# Mutating a minibinder against a Lysobacter CdiI immunity protein

The target is a CdiI immunity protein domain-containing protein from an unclassified Lysobacter.

Target sequence: MNDIKYPHMRRELIDDLWALFEPTRAADKFALRSTALEHLIHFLYDDTSLGSDADAAIGWFLRSHAEAEAITVLVKSFDRFFSLYGLEPDSEGYFEPPEWLEVEGNGLLALSLLRDGASKGNGS

Starting binder: MSDREYNLEFLRRNIEYYRSALEELERKFREGGEISDEEYEYLRDMDLDRIAQYTREYEELAAAQ

This is the structural model for those sequences.
Amino acid sequence: MNDIKYPHMRRELIDDLWALFEPTRAADKFALRSTALEHLIHFLYDDTSLGSDADAAIGWFLRSHAEAEAITVLVKSFDRFFSLYGLEPDSEGYFEPPEWLEVEGNGLLALSLLRDGASKGNGS
Amino acid sequence: MSDREYNLEFLRRNIEYYRSALEELERKFREGGEISDEEYEYLRDMDLDRIAQYTREYEELAAAQ
Repeated sequence: MNDIKYPHMRRELIDDLWALFEPTRAADKFALRSTALEHLIHFLYDDTSLGSDADAAIGWFLRSHAEAEAITVLVKSFDRFFSLYGLEPDSEGYFEPPEWLEVEGNGLLALSLLRDGASKGNGS
Repeated sequence: MSDREYNLEFLRRNIEYYRSALEELERKFREGGEISDEEYEYLRDMDLDRIAQYTREYEELAAAQ
């Protein structure tokens, strides 16, 4: 069932989550993470309404309330993290606090749900 | 605006966004010297791949009328 209206938006979300949360390796973790974070923030908060209302994307590029809830939980953990450390990484230490580990866990869960809902044949 | 037109506009906006991101990366690499050649190539290739992919998808969607 391919009932979502905006499959390109779904793929951008998946790609941004993957780039930030499942890096295979980075020659410089800070530069790669900082860039990936900037792209995901742009998608969540500027390009879409996911940062304020992920339920509105159900049927557009999210397939279920479970996917929307995972994004909402991720956004809430981002909001908490940003309130403590700001929006712009200033050093590798930015990605070390335990609050970042919470963001990572939520991001990986969201990515897992989106990939399962997007493809039977190994999305990517 | 139709779903198709909305998708085309999303693709156009993201092509522009990644082109701007690439320009900023080029400036940081040239001026700052804080990004190694290897890191620059990785990030540049990522932005170029996104631009190329979205450009191709734009062309395909525009032609699929």

Nothing here is measured: every structure and every effect on binding is a computed prediction.

## Step 1: Asp3 to Ile

The starting binder is our template, the best design so far. Its Asp3 lies against the target's Lys5 and Tyr6, hydrogen-bonding to the tyrosine. The Ile variant is predicted to bind less tightly than the template. Ile reaches both residues but cannot make the hydrogen bond, and the binder's own Tyr6 loses touch with target Trp60.

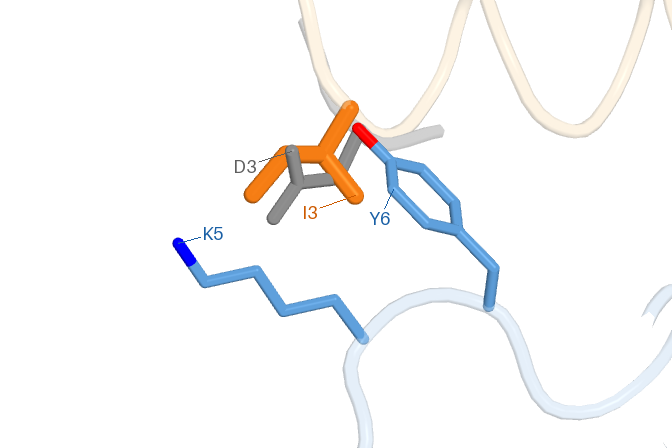
Asp3 to Ile beside target Lys5 and Tyr6, with the old side chain gray, the new one orange and target residues blue. These views use one predicted model apiece and draw its polar contacts as dashes; the text counts only contacts that most of the models share.

## Step 2: Tyr17 to Lys, Tyr54 to Phe

Binder Tyr17 rests on target His39 and His42, hydrogen-bonding to His39, while Tyr54 packs against and hydrogen-bonds to target Glu12. For this variant, predicted affinity declines steeply. No reliable pose emerges. Both hydroxyls and one ring are gone, and either mutation could be responsible.

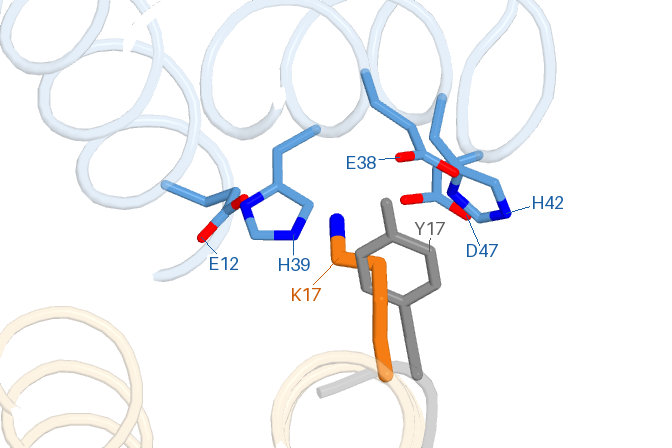
Tyr17 to Lys, with target Glu12, His39 and His42.

## Step 3: Arg50 to Asn, Glu57 to Asp

Binder Arg50 forms salt bridges with target Glu12 and Asp16; Glu57 pairs with target Arg11 and hydrogen-bonds to His8. The computed outcome is a large loss of binding. The placement is uncertain, but Asn lacks the charge and Asp may lack the reach for those pairings.

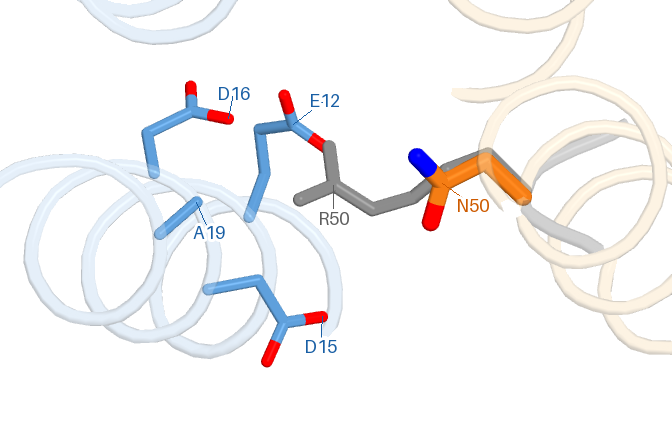
Arg50 to Asn, overlaid on the template's pose near target Glu12 and Asp16.

## Step 4: Tyr6 to Thr, Leu43 to Gln

Binder Tyr6 sits against the target's Tyr6, Met9 and Trp60, and Leu43 against its Ala31, Leu32 and Thr35. These mutations make predicted binding much weaker. The binder finds no convincing position, plausibly because two separate patches lose nonpolar surface at once.

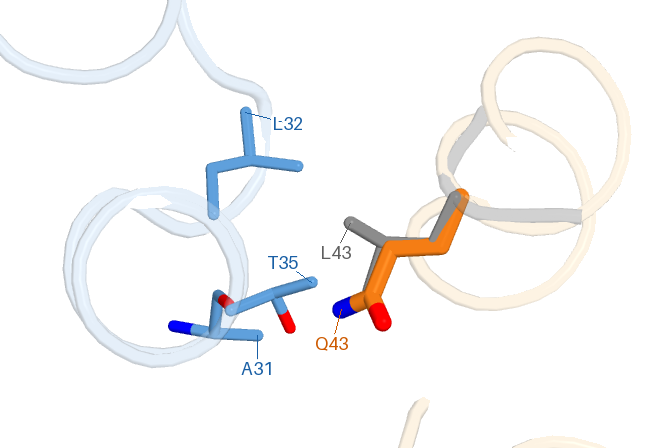
Leu43 to Gln, overlaid on the template's pose near target Ala31, Leu32 and Thr35.

## Step 5: Asp47 to Tyr

The binder's Asp47, in helix 2, only grazes target His39. The Tyr variant is expected to bind less tightly than the template. Its pose is unresolved, so crowding by the large ring is only a guess.

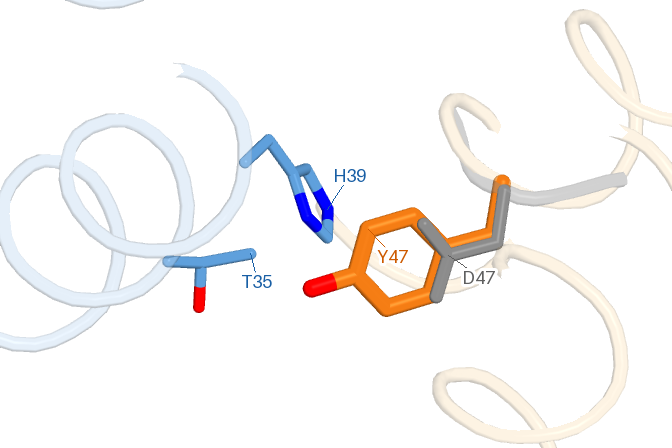
Asp47 to Tyr, overlaid on the template's pose near target Thr35 and His39.

## Step 6: Glu39 to Asp

Binder Glu39, also in helix 2, has no consistent contact with the target. With Asp, modelled affinity falls sharply. There is no dependable pose, and the contacts offer no explanation, though Asp is generally a poorer helix former.

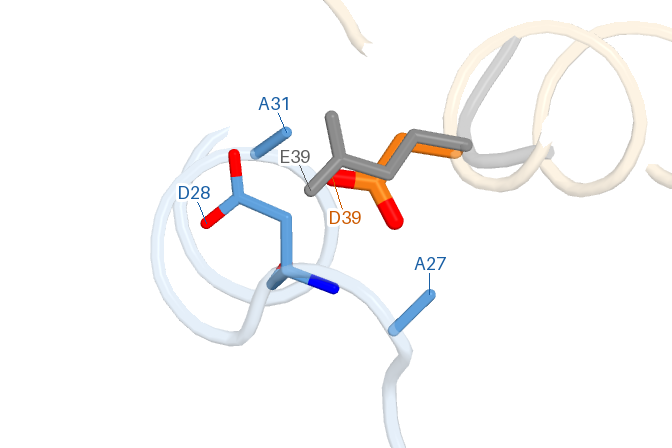
Glu39 to Asp, overlaid on the template's pose near target Ala27, Asp28 and Ala31.

## Step 7: Arg13 to Tyr

Binder Arg13, in helix 1, forms a salt bridge with the target's Asp47. The predicted result is a major loss of binding. The complex is poorly defined, and since Tyr cannot replace the positive charge, the missing ion pair is the likely cause.

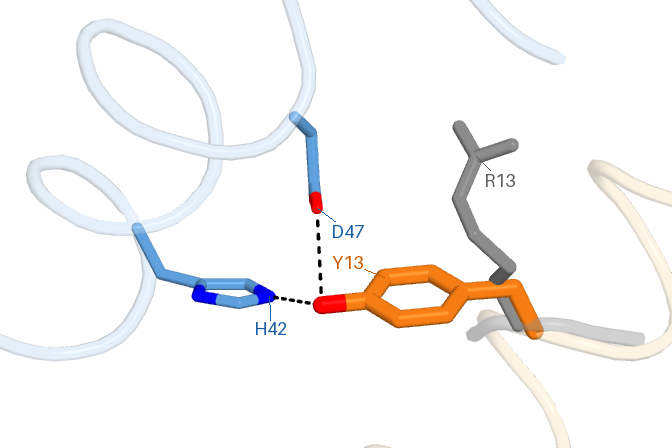
Arg13 to Tyr, with target His42 and Asp47.

## Step 8: Leu11 to Glu, Glu34 to Val

Binder Leu11 leans on target His8, while Glu34, in a loop, makes no lasting contact. The pair makes computed binding far weaker. No pose can be trusted. Replacing a packing residue with a charge may be costly, but the loop mutation could also contribute.

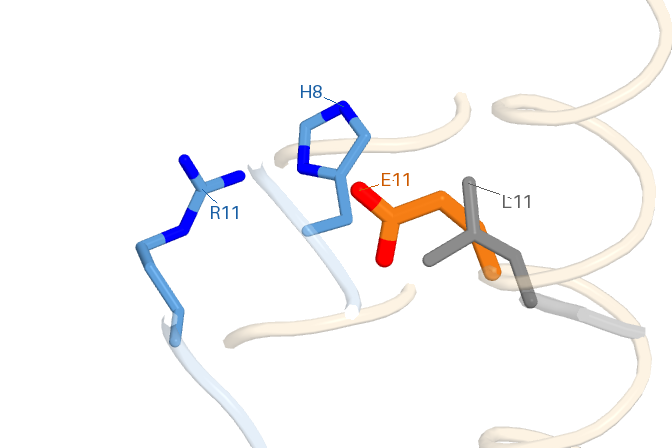
Leu11 to Glu, with target His8 and Arg11.

## Step 9: Arg13 to Tyr, Tyr42 to Phe

Binder Arg13 pairs with target Asp47, and Tyr42 packs against target Leu32. This variant is predicted to bind far less tightly than the template. Again the pose is uncertain. Tyr13 alone already causes a large loss, so we learn little about Phe42.

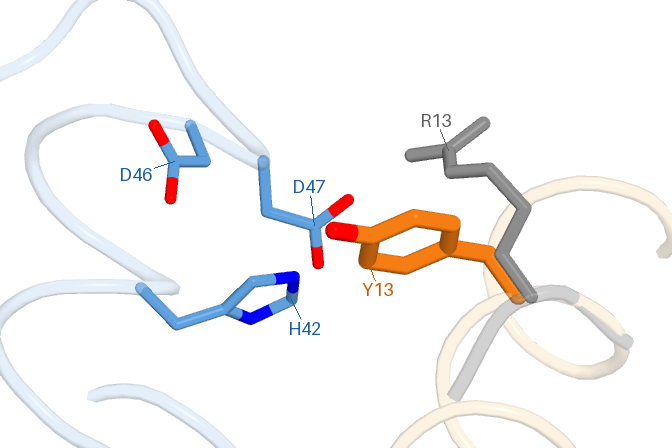
Arg13 to Tyr, overlaid on the template's pose near target His42, Asp46 and Asp47.

## Step 10: Asn14 to Lys, Gln53 to Arg

Binder Asn14 hydrogen-bonds to target Asp47, and Gln53 just brushes target Arg11. For this variant, predicted affinity improves, and it becomes the template. Lys14 forms salt bridges with both Glu12 and Asp47 of the target. Arg53 pairs with target Asp15, although it comes close to the like charge of Arg11. Long, positive side chains probably suit this acidic surface, but we cannot divide the credit between them.

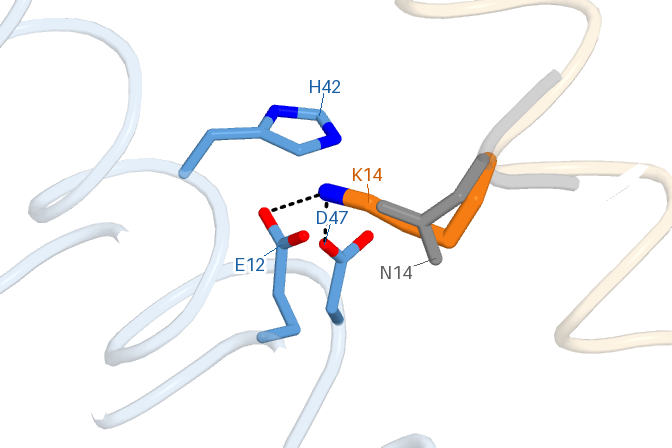
Asn14 to Lys, with target Glu12, His42 and Asp47.

## Step 11: Phe10 to Met, Tyr17 to Asp

Binder Phe10 packs against target His8, Met9 and Phe43, and Tyr17 against His39 and His42. The modelled outcome is a large loss of binding. The binder docks differently, with Met10 on target His39 and Asp17 unfavorably near target Asp15. Losing two rings probably undoes the original fit.

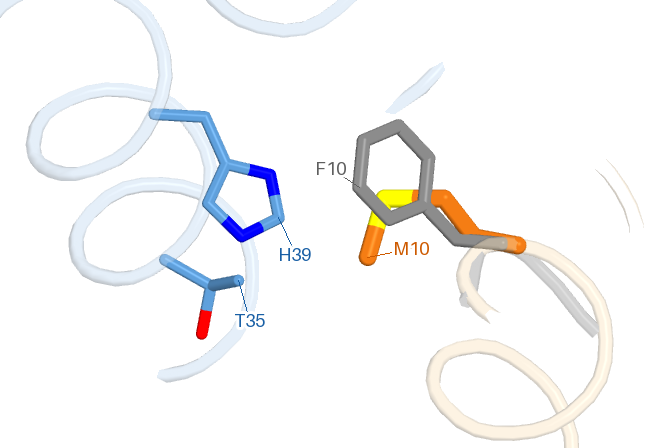
Phe10 to Met near target Thr35 and His39, with the old binder overlaid on the new pose.

## Step 12: Tyr17 to Ser, Leu43 to Trp

Binder Tyr17 holds target His39 and His42, while Leu43 touches target Leu32 and Thr35. These mutations make predicted binding much weaker. No clear pose forms. Ser is probably too short for the histidines, and Trp may be too bulky for its site.

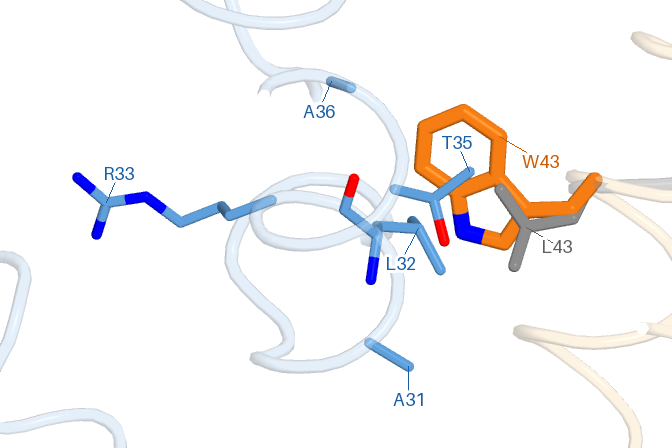
Leu43 to Trp, overlaid on the template's pose near target Ala31, Leu32 and Thr35.

## Step 13: Glu39 to Arg, Arg53 to Pro

In the current template, binder Glu39 lies against target Lys29, Ala31 and Leu32, and Arg53 pairs with target Asp15. The variant is expected to bind far less tightly than the template. Arg39 finds target Asp28, and binder Asp47 gains a hydrogen bond to target His39, but Pro53 trades the salt bridge for contact with His8. Binder Tyr6, Phe10 and Tyr54 each lose some packing, perhaps because proline distorts helix 2.

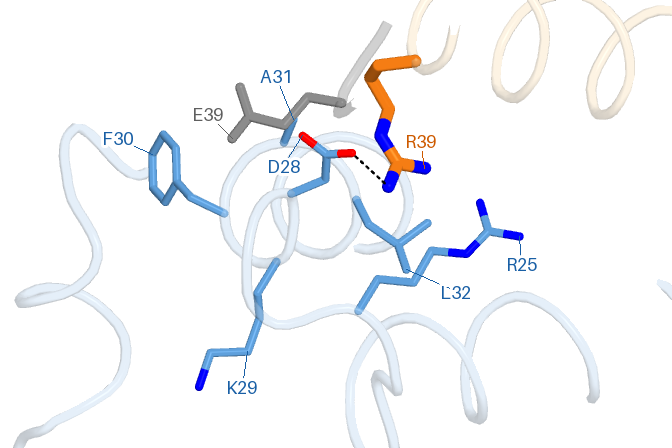
Glu39 to Arg, with target Asp28, Lys29, Ala31 and Leu32.

## Step 14: Asp3 to Leu

Binder Asp3 now has a salt bridge to target Lys5 as well as its hydrogen bond to target Tyr6. With Leu, computed affinity drops steeply. Leu packs against the target's Tyr6 and Trp60 but makes neither polar interaction. Taken with Ile, this suggests that nonpolar contact cannot replace the carboxylate.

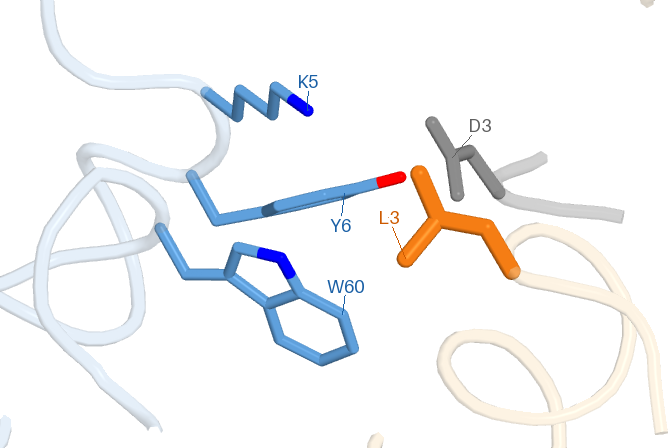
Asp3 to Leu, with target Lys5, Tyr6 and Trp60.

## Step 15: Leu43 to Tyr, Arg53 to Ala

Binder Leu43 contacts target Leu32 and Thr35, and Arg53 bridges to target Asp15. The predicted outcome is a loss of binding. The pose shifts, putting Tyr43 on target Ala27 and Leu32, and Ala53 on His8. Binder Lys28 and Glu39 gain polar contacts with target Thr35 and Lys29, respectively. These apparently do not make up for the lost Asp15 bridge and the contacts shed by binder Asp3, Tyr6 and Asn7.

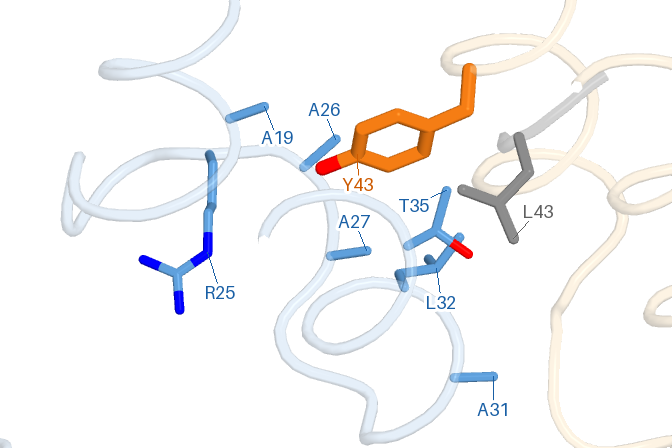
Leu43 to Tyr, with target Ala27, Leu32 and Thr35.

## Step 16: Leu43 to Tyr, Arg50 to Tyr

Binder Leu43 sits on target Leu32 and Thr35, and Arg50 spans target Glu12 and Asp16. The two tyrosines make modelled binding far weaker. The pose is unreliable. Tyr43 also appears in the milder loss of the previous step, which points toward Arg50's salt bridges without isolating their effect.

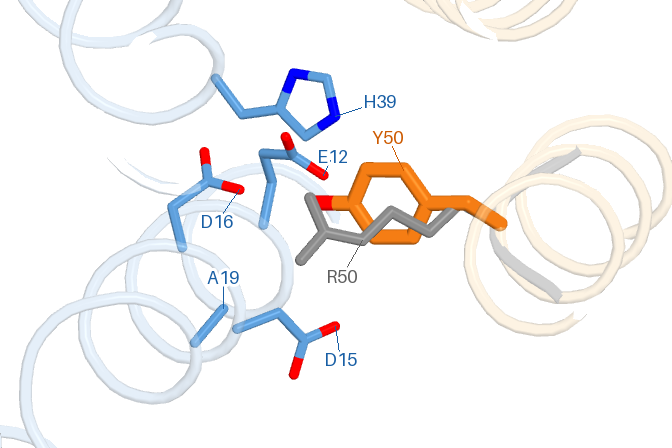
Arg50 to Tyr, overlaid on the template's pose near target Glu12, Asp15 and Asp16.

## Step 17: Asp47 to His

The binder's Asp47 still makes only glancing contact with target His39. The His variant is predicted to bind far more tightly than the template, and replaces it. His47 hydrogen-bonds to target His39. Shedding a negative charge near an acidic surface may help, but Tyr also did that on the earlier template and fared worse, so the imidazole's size and bonding geometry probably matter.

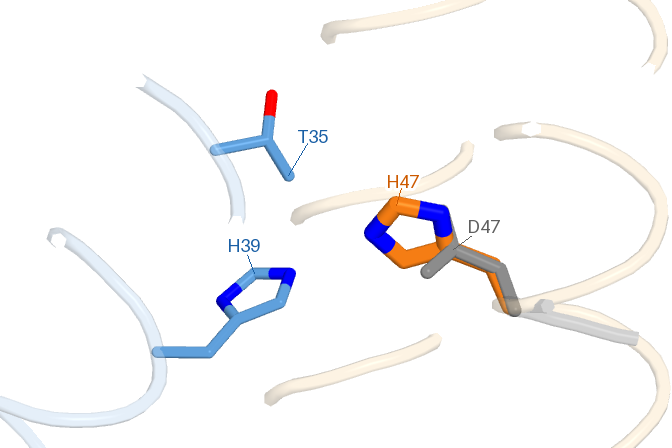
Asp47 to His, with target Thr35 and His39.

## Step 18: Asn7 to Thr, Ile15 to Val

Binder Asn7 packs against target Tyr6 and His8 and hydrogen-bonds to His8; Ile15 has no persistent target contact. For this variant, predicted affinity improves, and both mutations are kept. Thr7 retains only the packing on His8, and Val15 stays clear of the target, so the contacts do not explain the gain.

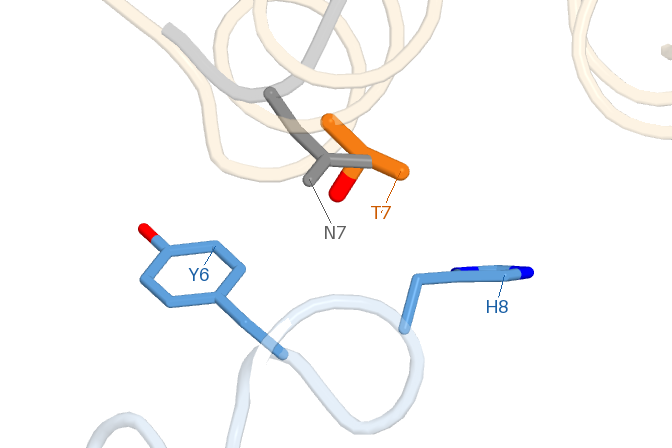
Asn7 to Thr, with target Tyr6 and His8.

## What the target wants

The best design carries Thr7, Lys14, Val15, His47 and Arg53. It is predicted to bind far more tightly than the starting binder, with a confidently modelled interface.

Final binder: MSDREYTLEFLRRKVEYYRSALEELERKFREGGEISDEEYEYLRDMHLDRIARYTREYEELAAAQ

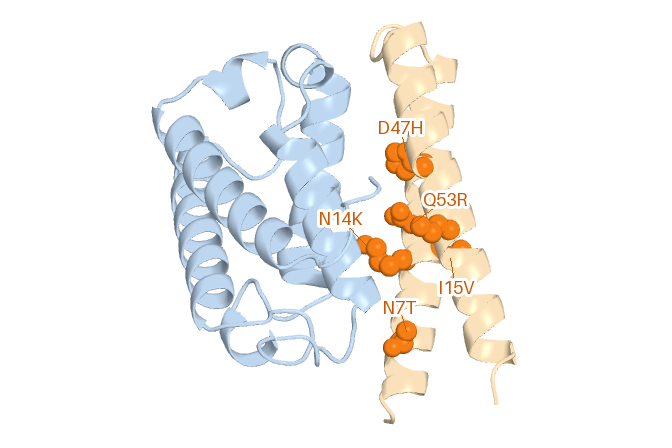
The final complex, with the target pale blue, the binder pale orange and side chains that differ from the start as orange spheres.

The predictions favor long, positive side chains at binder positions 13, 14, 50 and 53, toward the target's acidic Glu12, Asp15, Asp16 and Asp47. Arg13 appears worth keeping, although its salt bridge is not seen in the final model. Acids belong where the target is basic: binder Asp3 at Lys5, and Glu57 at Arg11. Target His39 favors hydrogen-bonding rings, supplied by binder Tyr17 and His47, the latter giving the clearest single gain.

For packing, the models favor keeping binder Tyr6, Phe10 and Leu11 against the target patch around Tyr6, His8 and Met9, with Tyr18 and Tyr54 on Glu12. Binder Glu39, Tyr42 and Leu43 cover target Leu32 and its neighbors. Much of this rests on paired mutations or untested contacts, so individual contributions remain uncertain.

The predictions argue most directly against Ile or Leu at binder position 3, Tyr at 13 or 47, and Asp at 39. More tentatively, they disfavor removing the interface's aromatic rings, replacing Leu43 with a polar or bulkier residue, and putting proline in helix 2.